Target, 7,8-dihydroneopterin aldolase from Tissierellia bacterium: MTKLLIEDLEVYGYHGVYDFEKTKGQPFVLNCQVKLKDQGDIADDLADTISYVDVLDTLVEGFSQTAYDLVEYAAQEICRQILALDDRIEEVCLRIMKTDPPVEARLSGLGVEVCRSSI

Starting binder, a 115-residue nanobody (VHH): QVQLQESGGGLVQAGGSLRLSCAASGSAGTDQNDTWYRQAPGKQREWVATMNVEGNHGYASSVEGRFTLSRDNAKNTVYLQMNSLKPEDTAVYYCNLIWDDPTYWGQGTQVTVSS

Modelled complex:
Amino acid sequence: MTKLLIEDLEVYGYHGVYDFEKTKGQPFVLNCQVKLKDQGDIADDLADTISYVDVLDTLVEGFSQTAYDLVEYAAQEICRQILALDDRIEEVCLRIMKTDPPVEARLSGLGVEVCRSSI
Amino acid sequence: QVQLQESGGGLVQAGGSLRLSCAASGSAGTDQNDTWYRQAPGKQREWVATMNVEGNHGYASSVEGRFTLSRDNAKNTVYLQMNSLKPEDTAVYYCNLIWDDPTYWGQGTQVTVSS
């Protein structure tokens, strides 16, 4: 079993229901796991793997170029977009965290994790 | 430098169809995805559909089953076939290349679906 991992990707975005979230934006941290379908042993060949750069670019551009009211909906749609990159992808899990949420609680972030699969 | 031109929008009754085109000119990069986004009046931009260089494609949950991507490599053009259109599909539609250069946006093409 092979998973591609993107950890603690910092992206600025405009997702949220509040006007200031939509107009000024805020920092987010993304964590993504891309599970590949079972394929046995692979060759030392780029064609036998999925580029983490393509996943990374999709995360950065897909997140920054859109805005949704719900972060869970944003995660759902971005997972669908990543699944489209290669039919060898079995599952995508995306965690979206607001690192400076508008709450009084002292915490490192507040967010969601959404998974989607091709099966 | 790549230039993108969207076309094919218009006014259509609900249940109707339109086909949008995204023509790229100039020195398009290799290994790039063609992506459609849309923005309705007073709303924020949302993802619609993506096709990679190998022809794999995906659709937003709101349009899956109704919209279909295709590509004509000889013309360097991507098409978005939109069927069973709903008033909620009313928006300016943009095509975009995600990863070779700074993101470039065209002027977009207006789609208006009347009830």

The site was mostly helical. One stretch of the target carried D54, D57, T58, E61 and Q65, another carried E77, R80, Q81, A84 and L85, and adjoining loops added T66 to Y68, D86 and D87. The starting nanobody leaned heavily on its framework, with W47 against target E77, R80 and Q81, and E64 in a salt bridge with target R80.

Each chain is numbered sequentially, with no antibody numbering scheme. All structures and effects on binding here are computed estimates, presumably reasonable but never measured. Each variant was made from the current lead, the best design up to that point.

## Variant 1: N56G and I98V

Binder N56 in CDR2 lay loosely beside target A84 to D87, and I98 in CDR3 grazed target E61. With N56G and I98V, predicted binding dropped sharply. The nanobody adopted a different pose, in which G56 brushed target Y12 and K24 and V98 had no lasting contact. Trimming the side chains may have removed support for the original pose, though their effects could not be separated. The starting design remained the lead.

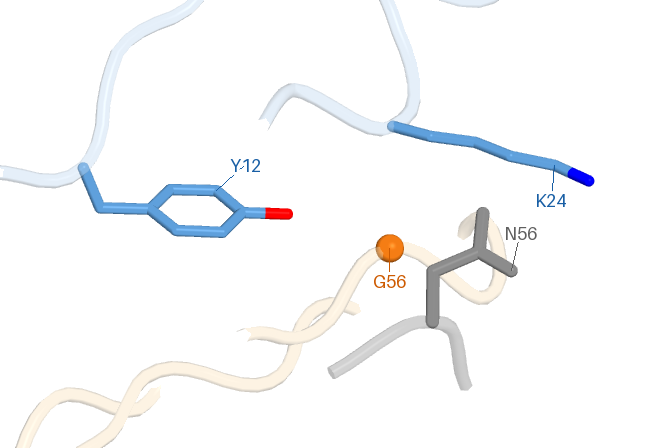
N56G near target Y12 and K24, with the old binder laid onto the new pose (old side chain gray, new one orange, target residues blue). The close-ups each come from a single predicted structure, whose polar contacts are dashed; the text counts only contacts that most of the models share.

## Variant 2: N33I, V53K and E54K

In CDR1, N33 lightly touched target T58 and L85. In CDR2, V53 had no regular partner and E54 sat near the like charge of target D86. The variant carrying N33I, V53K and E54K showed a gain in predicted affinity and became the current lead.

I33 packed against target D54 and L85, K53 formed a salt bridge with target D54, and K54 formed one with target D86, despite lying near target R88. Binder I98 also settled against target D57. Better charge matching and added hydrophobic contact probably helped, but no single mutation could be credited.

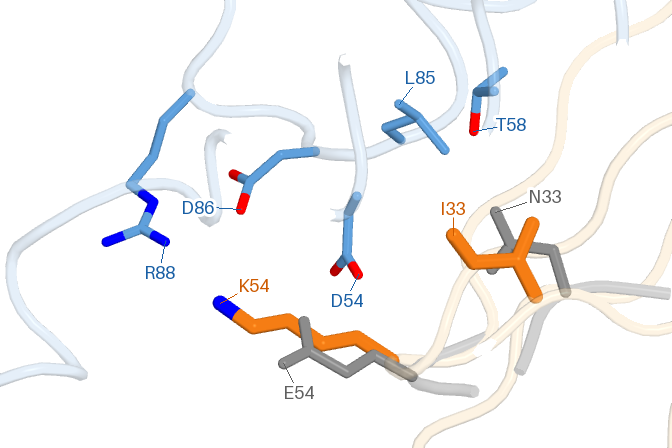
N33I and E54K with target D54, T58, L85, D86 and R88.

## Variant 3: N96T and I98M

In CDR3, N96 hydrogen-bonded to target E61, while I98 rested on target D57 and E61. Under N96T and I98M, modelled binding was far worse. No reliable pose emerged, so the new contacts were unknown. The shorter threonine may have missed the hydrogen bond, or flexible methionine may have fitted the helix less well than isoleucine.

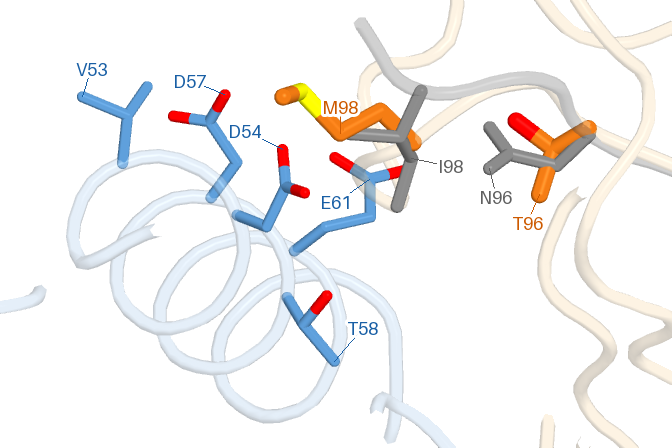
I98M and N96T laid onto the earlier pose, near target D54, D57, T58 and E61.

## Variant 4: N52D and G58F

In CDR2, N52 hydrogen-bonded to the backbone of target A84 and L85 and packed against the leucine, while G58 just reached target A84. Given N52D and G58F, expected binding fell steeply, and the binder could not be placed with confidence. Aspartate would bring negative charge toward backbone carbonyls and target D86, and phenylalanine might not fit where glycine had been. Either could explain the loss.

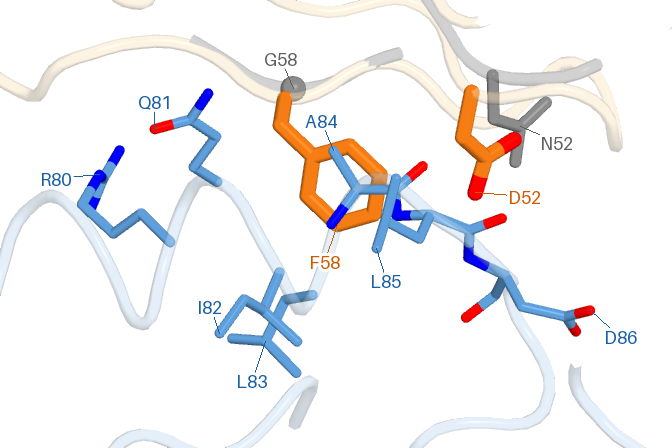
N52D and G58F laid onto the earlier pose, beside target R80 through D86.

## Variant 5: I33W, K53R and N56H

Binder I33 lay against target D54 and L85, K53 paired with target D54, and N56 skimmed target A84 and D87. Together, I33W, K53R and N56H gave a large loss in computed affinity and left the pose uncertain. Since arginine kept the positive charge, the bulk of tryptophan at an already packed position was a plausible cause, although it was not tested alone.

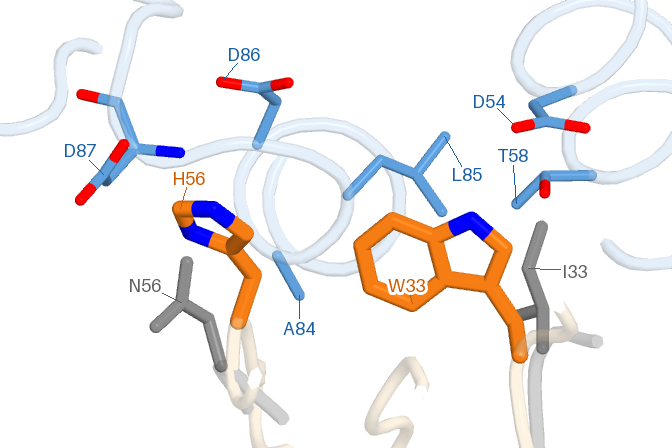
I33W and N56H laid onto the earlier pose, near target D54, T58 and A84 through D87.

## Variant 6: K53H and G58N

These CDR2 mutations replaced the lysine bridging to target D54 and the glycine beside target A84. Under K53H and G58N, binding was predicted to be much worse, with no dependable pose. Histidine is shorter than lysine and mostly neutral, so it probably gave up the salt bridge. Asparagine may also have been hard to accommodate against the target helix.

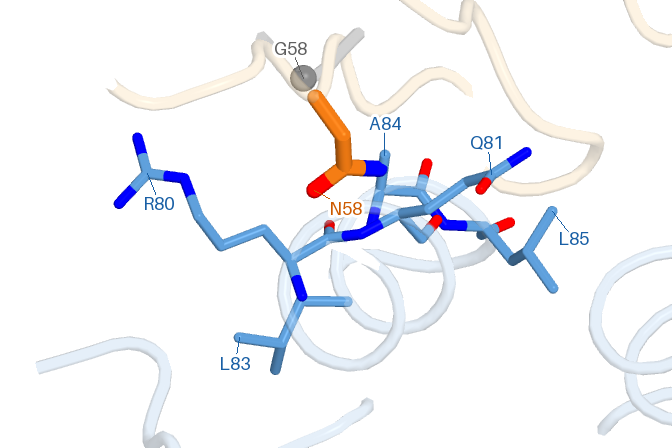
G58N laid onto the earlier pose, near target R80, Q81, A84 and L85.

## Variant 7: I98Y

I98Y changed only the CDR3 isoleucine that packed against target D57 and E61. Predicted binding dropped heavily, and no convincing complex was found. This tied a loss to position 98 itself, where a long aromatic side chain probably could not reproduce the fit of the compact, branched isoleucine.

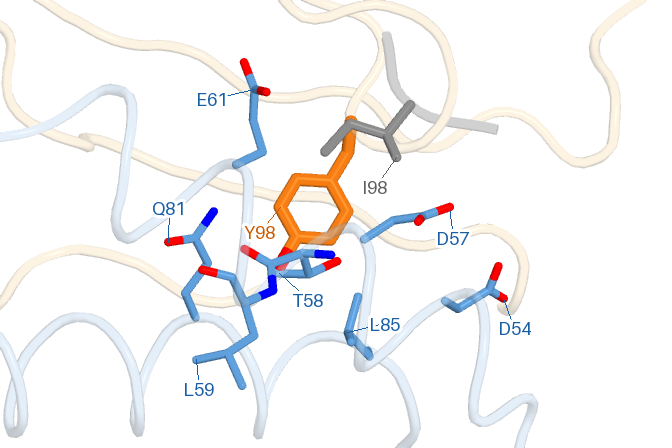
I98Y laid onto the earlier pose, among target D54, D57, T58, E61, Q81 and L85.

## Variant 8: D100R

D100 in CDR3 made only glancing contact with target D57. Reversing its charge with D100R brought essentially no change in predicted affinity, and the mutation was not kept. R100 touched target D57 just as lightly and formed no salt bridge. The position was probably too exposed to solvent for its charge to matter much.

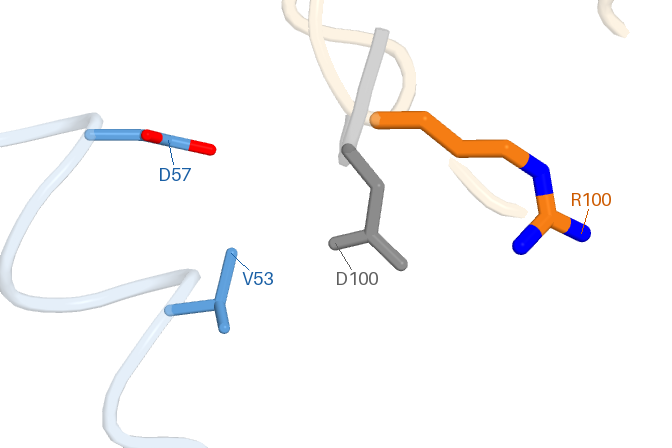
D100R beside target V53 and D57.

## Variant 9: N96Q, I98E and D100E

Binder N96 bonded to target E61, I98 sat on target D57 and E61, and D100 was at the fringe of target D57. Under N96Q, I98E and D100E, computed binding was far worse, and the pose was unresolved. A likely contributor was the glutamate at 98, which would replace hydrophobic packing with a negative charge facing acidic residues.

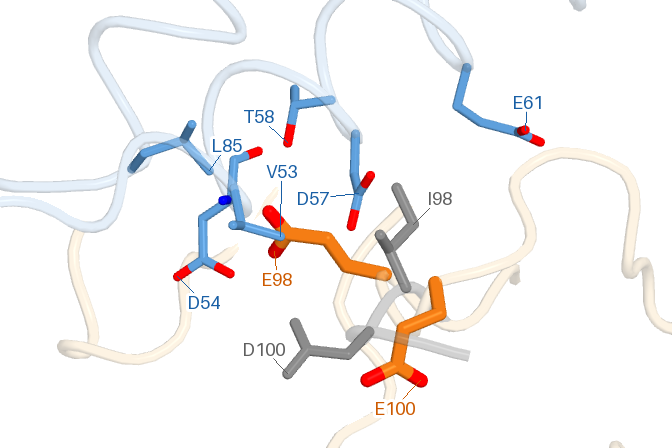
I98E and D100E laid onto the earlier pose, near target D54, D57, T58 and E61.

## Variant 10: T30S, N52A and I98A

T30 in CDR1 had no persistent contact, N52 held the backbone of target A84 and L85, and I98 covered target D57 and E61. With T30S, N52A and I98A, modelled binding fell a long way, and no trustworthy pose remained. The alanines would remove both hydrogen bonds and packing, but this variant alone could not show which mattered.

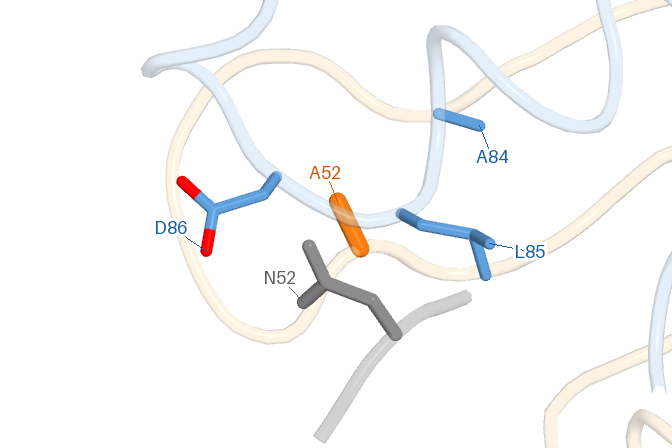
N52A laid onto the earlier pose, beside target A84, L85 and D86.

## Variant 11: G58S

Binder G58 had only marginal contact with target A84. G58S alone produced a large loss in predicted affinity. Serine grazed target R80, Q81 and A84, while I33 lost its packing on target D54 and L85, and I98 its packing on target D57. Accommodating the polar hydroxyl may have shifted the binder enough to loosen the other loops.

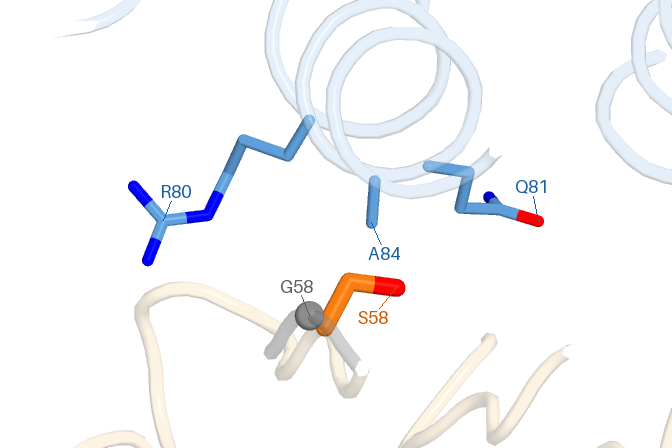
G58S with target R80, Q81 and A84.

## Variant 12: T103F

T103 in CDR3 packed against target E61. Under T103F, predicted binding was better, and this variant became the current lead. F103 lay against target Q65, and framework Y37 gained packing and a hydrogen bond with target E61. Binder R45 traded a hydrogen bond to the side chain of target Q65 for one to its backbone, and N52 lost its bond to target A84. The ring probably offered a broader packing surface while letting Y37 engage the helix.

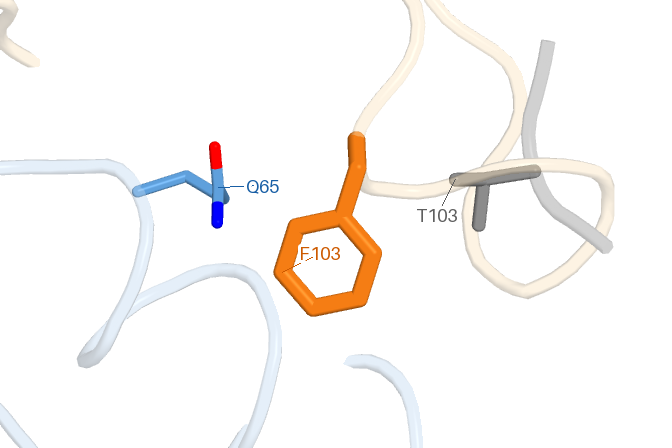
T103F beside target Q65, with the old binder laid onto the new pose.

## Variant 13: N52A

Binder N52 still packed against target L85 and hydrogen-bonded to its backbone. Given N52A, expected binding stayed about level, and the lead was unchanged. A52 kept the packing, and binder N56 picked up a bond to the backbone of target L85. The asparagine at 52 thus seemed dispensable, perhaps because N56 compensated.

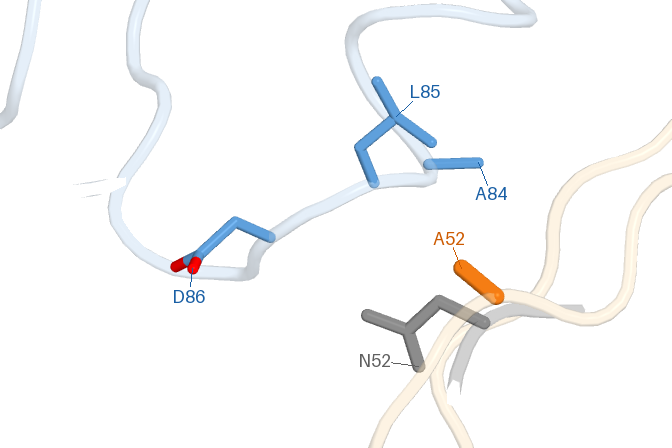
N52A with target A84, L85 and D86.

## Variant 14: N52A and W99A

N52 contacted target L85 as before, and W99 in CDR3 leaned on target D57. Pairing N52A with W99A gave a gain in computed affinity, and both were carried into the new lead. A52 still packed against target L85, and A99 against target D57. Because N52A alone had been neutral, the gain pointed to W99A, at least in this pairing. Removing the large ring may have let CDR3 sit closer to the helix, though the contacts did not establish this.

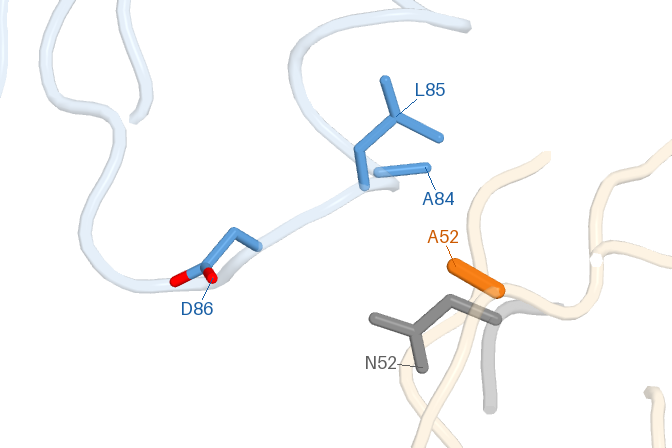
N52A next to target A84, L85 and D86.

## Variant 15: I98A

In the current lead, I98 packed across target D57, T58 and E61. Under I98A, modelled binding was much worse. Alanine scarcely reached target E61, and binder I33 came away from target L85. The isoleucine apparently filled space that a methyl group could not, and may have steadied CDR1 as well. This also made I98A a likely cause of the loss in variant 10.

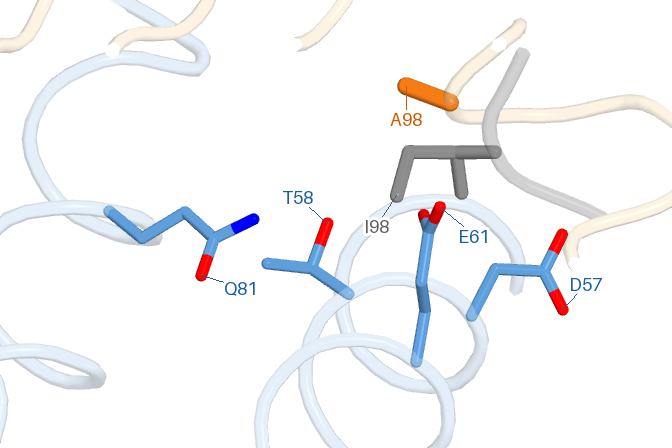
I98A with target D57, T58, E61 and Q81.

## Variant 16: Y59I, N96D and L97W

Y59 in CDR2 bonded through its backbone to target R80, while N96 and L97 in CDR3 lightly touched target E61. With Y59I, N96D and L97W, predicted binding dropped steeply. I59 kept the backbone bond, W97 made no stable contact, and D96 placed a negative charge near target E61. Binder Y37 lost its hold on that glutamate, and R45 its bond to the backbone of target Q65. Charge repulsion was a plausible cause, though the other mutations may have contributed.

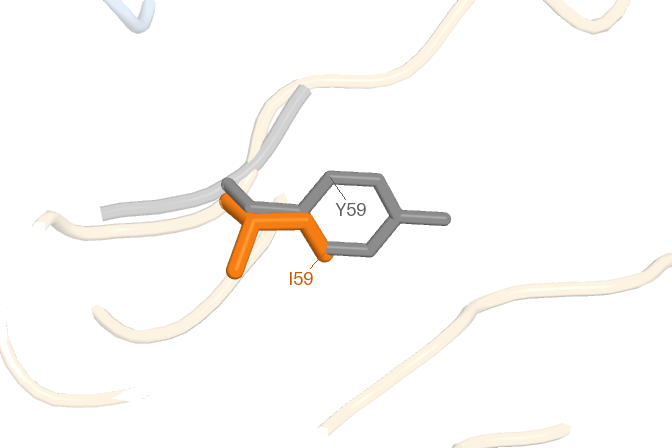
Y59I, with no target residue close enough to be drawn.

## Variant 17: G29L, G58A and D101L

G29 in CDR1 and D101 in CDR3 had no consistent contacts, and G58 brushed target A84. The combination of G29L, G58A and D101L showed no real change in expected affinity and was not adopted. Neither leucine engaged the target, and A58 grazed target R80 and A84. Contacts shifted elsewhere, with K54 regaining a salt bridge to target D86 and F103 replacing P102 against target E61. Position 58 apparently had room for a methyl group, at least in this background.

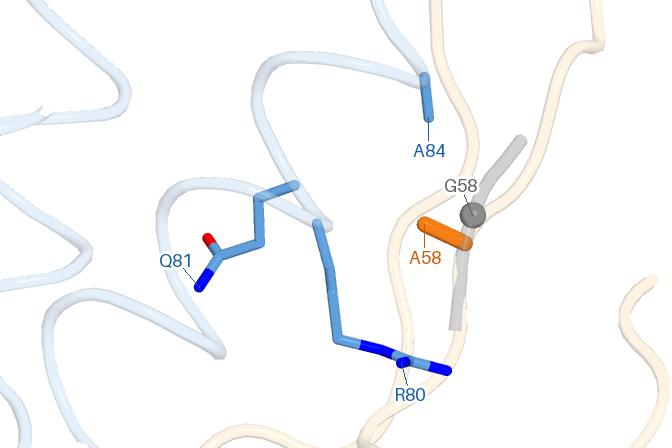
G58A with target R80, Q81 and A84.

## The resulting design

The best design was variant 14, which carried N33I, N52A, V53K, E54K, W99A and T103F. It was predicted to bind far better than the start, with a confidently modelled interface.

Final sequence: QVQLQESGGGLVQAGGSLRLSCAASGSAGTDQIDTWYRQAPGKQREWVATMAKKGNHGYASSVEGRFTLSRDNAKNTVYLQMNSLKPEDTAVYYCNLIADDPFYWGQGTQVTVSS

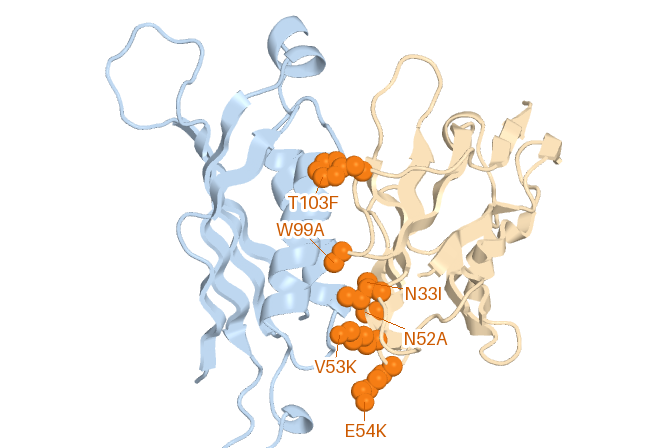
The whole final complex, with the target pale blue, the binder pale orange and side chains that differ from the start as orange spheres.

## What this target wants from a binder

The predictions favored a framework grip reinforced by closely fitting loops. Binder Y37 held target E61, R45 and W105 held target Q65, W47 lay across target E77, R80 and Q81, S61 bonded to target Y73 and E77, and E64 paired with target R80. These positions were never mutated, so their importance was inferred from contacts alone.

In the loops, the clearest preference was for isoleucine at 98, against target D57, T58 and E61, where both tyrosine and alanine were very costly. The predictions also favored an aromatic ring at 103 beside target Q65 and a small residue at 99, with alanine sufficient at 52. Isoleucine at 33 and lysines at 53 and 54 helped as a group. Of these, I33 on target D54 and L85 and the K53 salt bridge to target D54 persisted in the final interface.

Position 58 was best left as glycine, with alanine apparently tolerated and serine strongly disfavored. Added negative charge at 52, 96 or 98, near the target's acidic residues, appeared only in combinations predicted to bind far worse. Changes at the peripheral positions 29, 100 and 101 brought no evident benefit.